Client: My target is a pyridoxamine 5'-phosphate oxidase family protein from Chloroflexota, with this sequence: MPREIPVSDGFPPSERTRVRRLPERGLYERNEIYPVVDAALTCTVAYLLDGRPMATPTAHWRDGDHLYWHGSAASRFLKRVVGTEVCVSIHLTDGIVLARSGFDSSMNYRSATLFGICEEITGVEKVAQLDVFVEKLVPGRSKELRASHDKELKATTMLGMKISEASGKIRDGGVHDNEEDAGEKIWAGVLELESRFTKLIPDGDTPVIAAPSQILEQMIGKKI

The starting design is a 64-residue minibinder: MREIKDPEDQRRVIRPVFEAMKRNGIKTAKGLAEKRGFTPEHIEDLERLLRAQGMTLPAFEAAA

A model of the two together, with the target as the first chain:
Amino acid sequence: MPREIPVSDGFPPSERTRVRRLPERGLYERNEIYPVVDAALTCTVAYLLDGRPMATPTAHWRDGDHLYWHGSAASRFLKRVVGTEVCVSIHLTDGIVLARSGFDSSMNYRSATLFGICEEITGVEKVAQLDVFVEKLVPGRSKELRASHDKELKATTMLGMKISEASGKIRDGGVHDNEEDAGEKIWAGVLELESRFTKLIPDGDTPVIAAPSQILEQMIGKKI
Amino acid sequence: MREIKDPEDQRRVIRPVFEAMKRNGIKTAKGLAEKRGFTPEHIEDLERLLRAQGMTLPAFEAAA
């Protein structure tokens, strides 16, 4: 690109990360991108395997400038991409924008695209990052859980990457119709979509002998 | 675990351990093993990272 986009604390856009269509939606600062990454509970990891594109949905968490994810050790394909570049896609749908025409209808969303070199996370970093993952799910929960057994650690593959390039894209607006459509007797507006925690459902297969702690009750009603 | 030489990467690995110790009231390597599942190899790796940063577990406990 002949002209640089200024970025003060983030990821200056590259050829592959620059948002070209509707460039005003492009986000390149850490304080714009990382909230999207952190709001989502899951992401999609895209990679090449034997020259073929692959995509794997997984739970993720961020710690500083590193992104982490895990799966069972039986997921051998993920280990095969260690040392190679991956792309992580994060997307949250927040609503349907219903214009008076199909052409002007759209979605509200929060998205991020992240790049880095895939690493296998082992040793002391792995055991510590399991607590970070649990804390991302429910703050305070990690101290309520028993310690992981060595067999459990070995049964899980943990992967991660330093985030080397990234961009975000957000739409949170209303309808942008043609003015010619204002006379049409067609409802227009935003149909909002929310994901939120609603209730605690005790394990039905094994008797639950403890009441949920306050930290679990405090999750009820929180939006993603 | 491979030796981590970059000081920033060393701190990245250490910090969540200290946060876990604080959350659980852990002040010792024994506590990490018993409460958070650290193996002796994990403790050796942690101590190596701490030495590279000029720290020890007692230094963390003394700050508390």
């Amino acid at each position: 690109m002949p002209r640089e986009i200024p970025v003060s604390d983030g990821f200056p856009p590259s050829e592959r990360t620059r948002v070209r269509r509707l460039p005003e939606r492009g986000l390149y600062e850490r304080n714009e991108i990382y909230p999207v990454v952190d709001a989502a509970l899951t992401c999609t990891v895209a990679y090449l395997l034997d020259g073929r594109p692959m995509a794997t949905p997984t739970a993720h968490w961020r710690d500083g400038d590193h992104l982490y994810w895990h799966g069972s050790a039986a997921s051998r394909f993920l280990k095969r991409v260690v040392g190679t570049e991956v792309c992580v896609s994060i997307h949250l749908t927040d609503g349907i924008v219903l214009a008076r025409s199909g052409f002007d209808s759209s979605m509200n969303y929060r998205s991020a695209t992240l790049f880095g070199i895939c690493e296998e996370i082992t040793g002391v970093e792995k055991v510590a990052q399991l607590d970070v993952f649990v804390e991302k799910l429910v703050p305070g929960r990690s101290k309520e859980l028993r310690a992981s057994h060595d067999k459990e650690l070995k049964a899980t593959t943990m992967l991660g990457m330093k985030i080397s390039e990234a961009s975000g894209k957000i739409r949170d607006g209303g309808v942008h119709d043609n003015e010619e459509d204002a006379g049409e007797k067609i409802w227009a507006g935003v149909l909002e979509l929310e994901s939120r925690f609603t209730k605690l459902i005790p394990d039905g297969d094994t008797p639950v002998i403890a009441a949920p702690s306050q930290i679990l009750e405090q999750m009820i009603g929180k939006k993603i | 675990m491979r030796e981590i030489k970059d000081p920033e990467d060393q701190r990245r690995v250490i910090r969540p351990v200290f946060e876990a110790m604080k959350r659980n009231g852990i002040k010792t390597a024994k506590g990490l093993a018993e409460k958070r599942g650290f193996t002796p190899e994990h403790i050796e790796d942690l101590e190596r990272l701490l030495r590279a940063q000029g720290m020890t577990l007692p230094a963390f406990e003394a700050a508390a």

Where does it sit?

Consultant: Mainly along the target helix carrying V124, E125, V127, A128, D131 and E135, which mixes small hydrophobic side chains with acidic ones. The site also includes the target's strand residues D63, H66 and Y68 and the stretch from S142 to L153. All structures and outcomes here are computed predictions, with no experimental measurement behind them. We compare each mutant with the reference, meaning the best design so far.

Client: Tell me if V13L/R36L in the binder compromises binding.

Consultant: Yes, predicted binding is compromised. In the binder's first helix, L13 rests against target E125 as valine does. In its second helix, R36 forms a salt bridge with target D131 and hydrogen bonds to the backbone of S142 and L145, whereas L36 merely touches D131. Losing those polar bonds is a plausible cause, though the two changes are not separated.

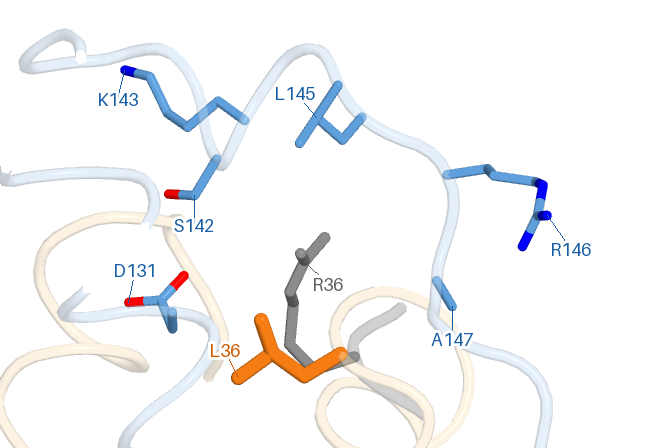
R36L beside target D131, S142 and L145, with the old side chain gray, the new one orange and target residues blue. Dashes in these pictures mark polar contacts in a single prediction; some don't hold up in repeat predictions, and the text doesn't count them.

Client: Suppose someone swaps in V13A. Is that an upgrade for binding?

Consultant: No, the prediction is more of a wash, so V13 stays. Alanine still reaches target E125, while small gains and losses of contact appear elsewhere. Valine's extra bulk seems to contribute little here.

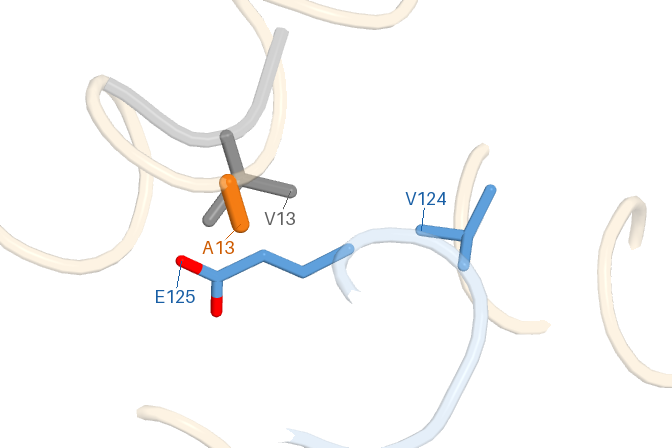
V13A beside target V124 and E125.

Client: Is R12I/G37N a stronger or weaker binder than the reference?

Consultant: Far weaker, as modelled. R12, in the binder's first helix, hydrogen bonds to target H66 and Y68 and pairs with E125, none of which an isoleucine side chain can do. Binder loop residue G37 only grazes target A147 and S148. The mutant cannot be placed reliably on the target, so there are no new contacts to interpret, and either change could be responsible.

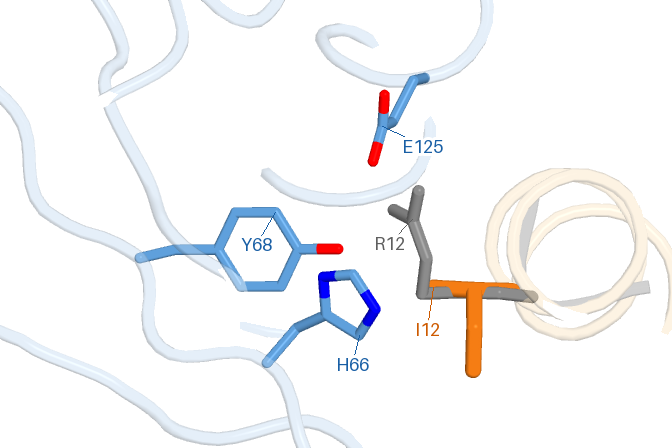
R12I with target H66, Y68 and E125.

Client: If the binder carries R36P, does its binding get stronger?

Consultant: No, it is predicted to weaken sharply instead. Proline gives up the salt bridge to target D131 and the backbone hydrogen bonds, and only brushes V127, A147 and S148. It also lacks a backbone NH, so it may disturb the binder's second helix.

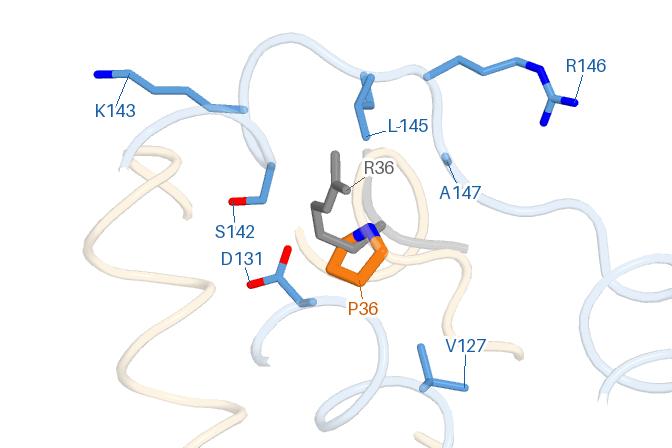
R36P among target V127, D131, S142, L145 and A147.

Client: True or false: D45L outperforms the reference in binding the target.

Consultant: False, it is expected to underperform. D45, in the binder's third helix, lies against target V124, while L45 finds no lasting contact. Binder M1 also leaves target G123 and V124. A hydrophobic neighbour on the target is apparently not enough to make leucine fit.

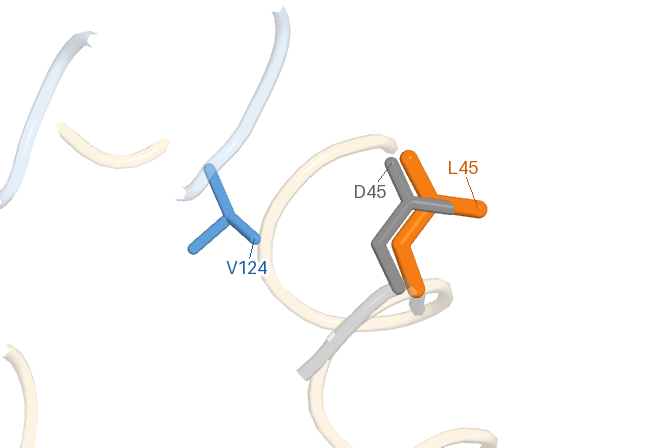
D45L with target V124.

Client: Tell me if F38Y/H42K compromises binding.

Consultant: Yes, computed binding suffers. Binder loop residue F38 covers target V124 and V127, but Y38 here keeps only V127. In the third helix, K42 retains histidine's contacts with target G123, V124 and V127 and adds a salt bridge to D150. Poorer packing over the valines may outweigh that bridge, but this mutant cannot tell us which change is responsible.

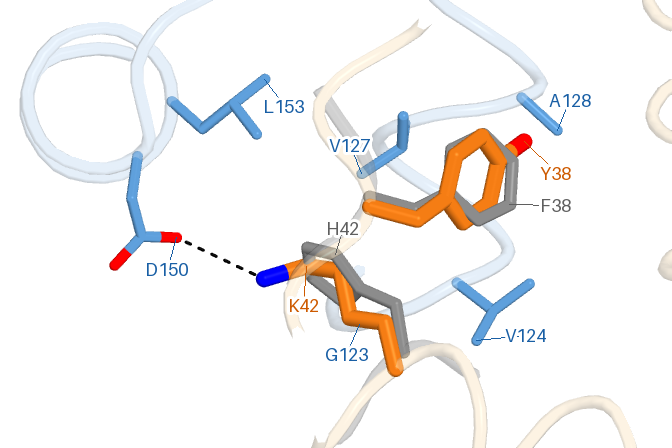
F38Y/H42K near target G123, V124, V127 and D150.

Client: Suppose we swap in R12F/H42E. Is that an upgrade?

Consultant: No, a large predicted downgrade. F12 leans on target D63 and H66, without arginine's hydrogen bonds to H66 and Y68 or its salt bridge to E125. E42 keeps the same target neighbours as histidine. Both mutants lacking R12 fare very poorly, which suggests its bonds matter, although placing a carboxylate against the target's valines could also be costly.

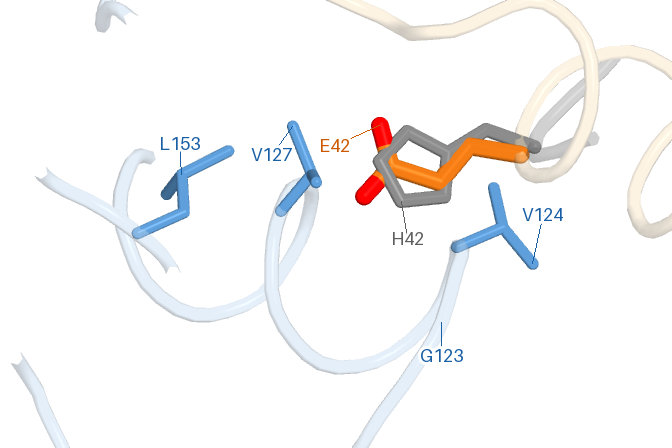
H42E beside target G123, V124 and V127.

Client: Is P16V a stronger or weaker binder than the reference?

Consultant: Stronger, by prediction, and it becomes the reference. Proline and valine both sit against target A128, so the contacts don't explain the gain. Position 16 lies within the binder's first helix, and valine may steady that helix by restoring a backbone hydrogen bond while remaining compact and nonpolar.

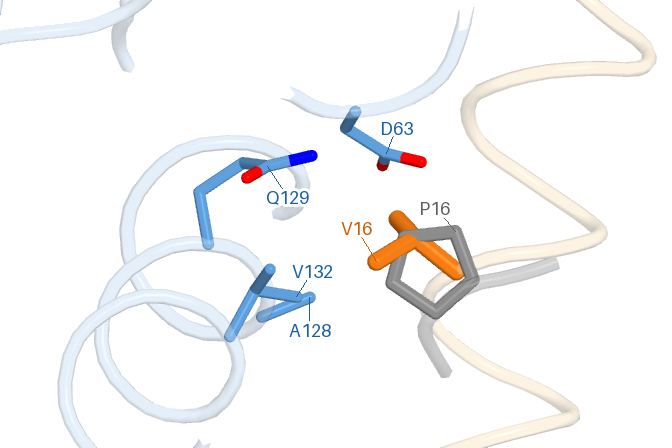
P16V near target A128, Q129 and V132.

Client: If that binder also carries R23K, does binding get stronger?

Consultant: No, modelled binding weakens greatly instead. In the reference, first-helix R23 lies against target E135, and K23 forms a salt bridge with that same residue. That hardly accounts for the drop. Arginine's longer reach or flat guanidinium group may matter, since positive charge alone is not enough.

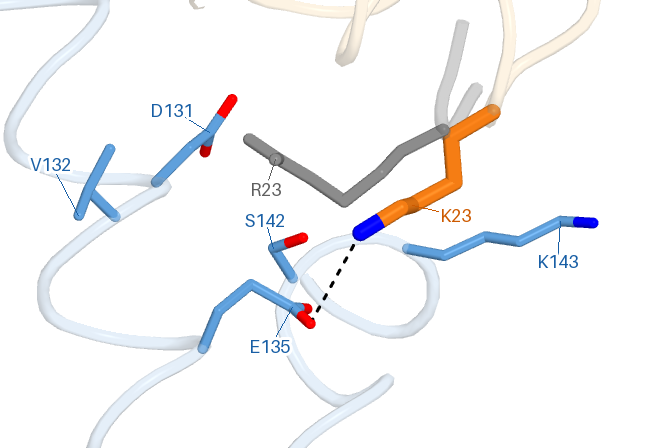
R23K near target D131, E135, S142 and K143.

Client: True or false: N24Q/T39F outperforms the reference.

Consultant: False, the two are predicted to tie, and neither change is kept. In the first helix, Q24 retains asparagine's contact with target K143 and adds a hydrogen bond to S142. In the loop, F39 touches target D150, as threonine does, and also L153. However, binder E41 now sits near target D150, and repulsion between the acids may offset the additions.

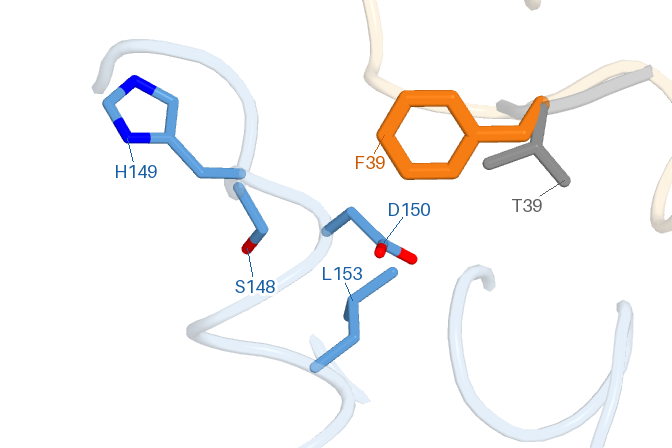
T39F beside target D150 and L153.

Client: Tell me if I4R/R36Y compromises binding.

Consultant: Yes, in the prediction it does. Binder loop residue I4 scarcely reaches target E125, whereas R4 forms salt bridges with E119 and E125. Y36 contacts target V127 and hydrogen bonds to D131, but lacks arginine's charge pairing and backbone bonds. Binder T39, H42 and D45 also lose contacts. The new bridges seem unable to make up for the losses around position 36.

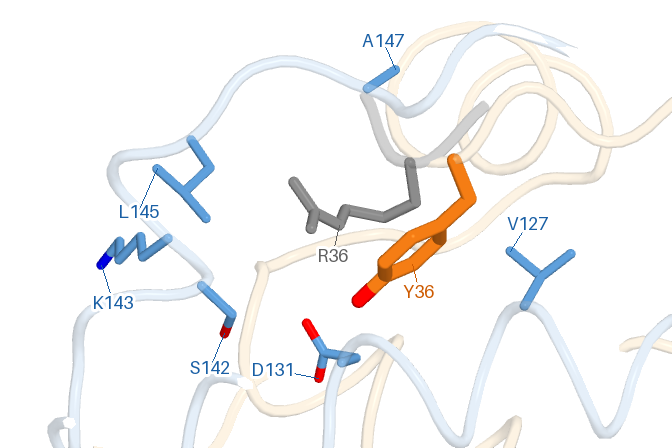
R36Y among target V127, D131, S142 and L145.

Client: Suppose someone swaps in F38Y alone. Is that an upgrade?

Consultant: Yes, a predicted upgrade, and it joins P16V in the reference. Y38 covers both target V124 and V127, just as phenylalanine does, so no new contact explains the benefit. Its hydroxyl may suit a partly exposed position. This points to H42K as the likelier problem in F38Y/H42K, although that mutant also lacks P16V.

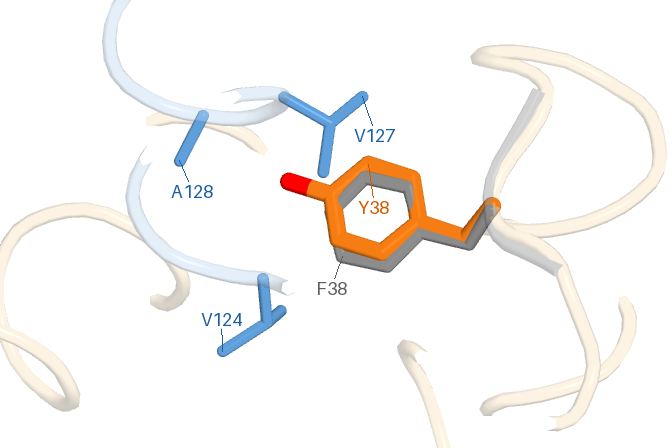
F38Y beside target V124, V127 and A128.

Client: On this background, is R36P a stronger or weaker binder than the reference?

Consultant: Much weaker again, as computed. Arginine's bonds to target D131, S142 and L145 give way to a simple contact with A147. Binder T39 loses target D150, and binder H42 loses target V127, suggesting that the disturbance spreads into the following loop and helix.

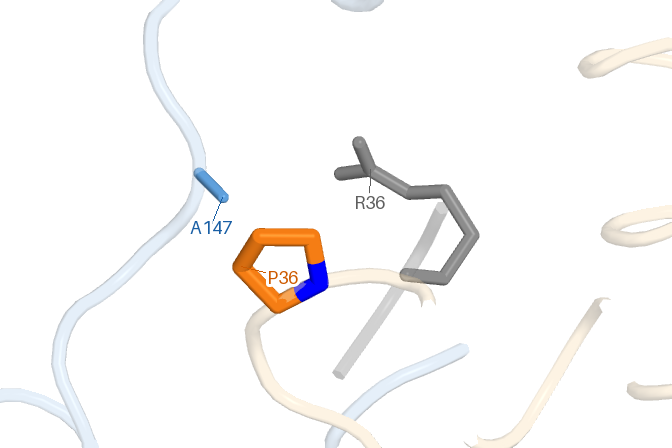
R36P near target A147, with the old binder laid onto the new pose.

Client: If the binder carries N24H/D45Q, does binding get stronger?

Consultant: Yes, it is expected to get stronger, and both changes enter the reference. N24 only skims target K143, whereas H24 nestles against S142 and K143 and hydrogen bonds to D131. Q45 preserves aspartate's contact with target V124, including a hydrogen bond to its backbone. Binder R23 gains a salt bridge to target D131 and contact with K143, while binder R36 loses its bond to S142. The richer network around D131 may explain the gain, but neither change can be credited alone.

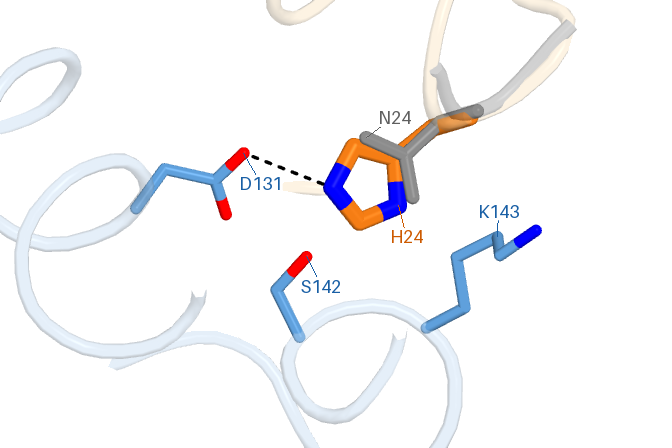
N24H beside target D131, S142 and K143.

Client: True or false: V13Y/L49I outperforms the reference.

Consultant: False, it is predicted to underperform badly. In the reference, V13 touches target E125, and third-helix L49 just reaches target V124. The mutant has no dependable bound arrangement, so any explanation is tentative. Alanine is tolerated at position 13 and tyrosine may be too bulky there, but L49I could contribute too.

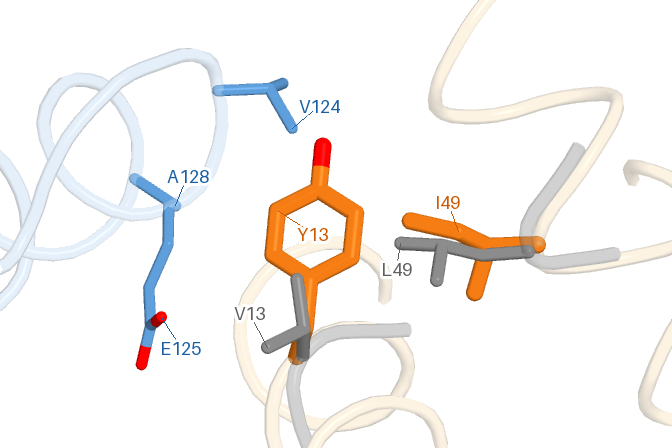
V13Y/L49I with target V124, E125 and A128.

Client: Tell me if Q10R compromises binding.

Consultant: No, predicted binding is intact and about the same, so Q10 stays. Neither side chain at this first-helix position keeps a steady hold on the target, which probably explains why the added charge matters so little.

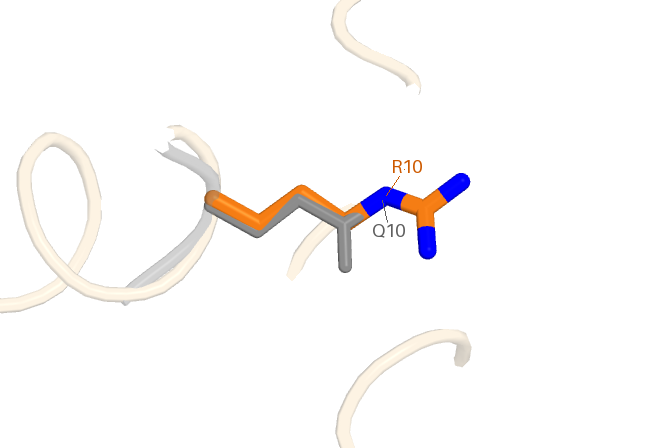
Q10R, with no target residue close enough to be drawn.

Client: Which design is best overall?

Consultant: The one carrying P16V/N24H/F38Y/D45Q. It is predicted to bind far better than the starting design, and its interface is modelled with confidence. Its sequence is: MREIKDPEDQRRVIRVVFEAMKRHGIKTAKGLAEKRGYTPEHIEQLERLLRAQGMTLPAFEAAA

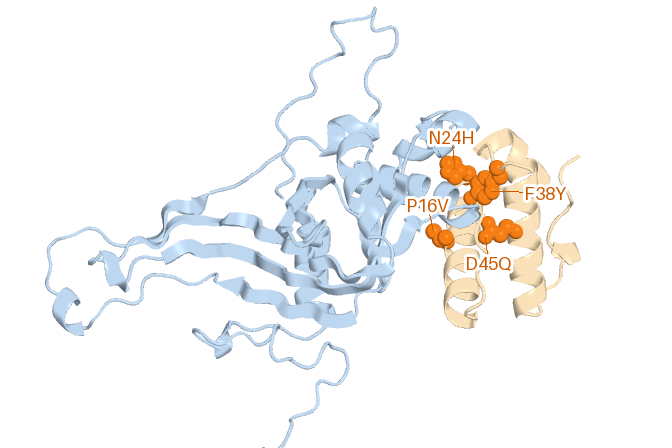
The whole final complex, with the target pale blue, the binder pale orange and the P16V/N24H/F38Y/D45Q side chains as orange spheres.

Client: So what does this target want from a binder?

Consultant: The predictions favor close packing on the target's small hydrophobic residues, surrounded by arginines that meet its acids. For packing, the binder offers valine at 16 against target A128, and tyrosine at 38 and histidine at 42 over target V124 and V127. Binder position 45 seems to suit a polar side chain, glutamine or aspartate, that can hydrogen bond to the backbone of V124.

Around that patch, binder R23 and R36 pair with target D131, which also accepts a hydrogen bond from binder H24. Binder R12 engages target H66, Y68 and E125, and binder R15 pairs with target D63. Support for R12, H24 and H42 comes from paired changes, and for R15 from the modelled structure alone.

The predictions disfavor proline at helical positions 16 and 36, lysine at 23 and leucine at 45. Less certainly, they argue against hydrophobic or aromatic replacements for R12 and R36, charged residues at 42 and a bulky ring at 13. An extra salt bridge is no guarantee of better predicted binding, especially when it costs an existing arginine or packing on the target's valines.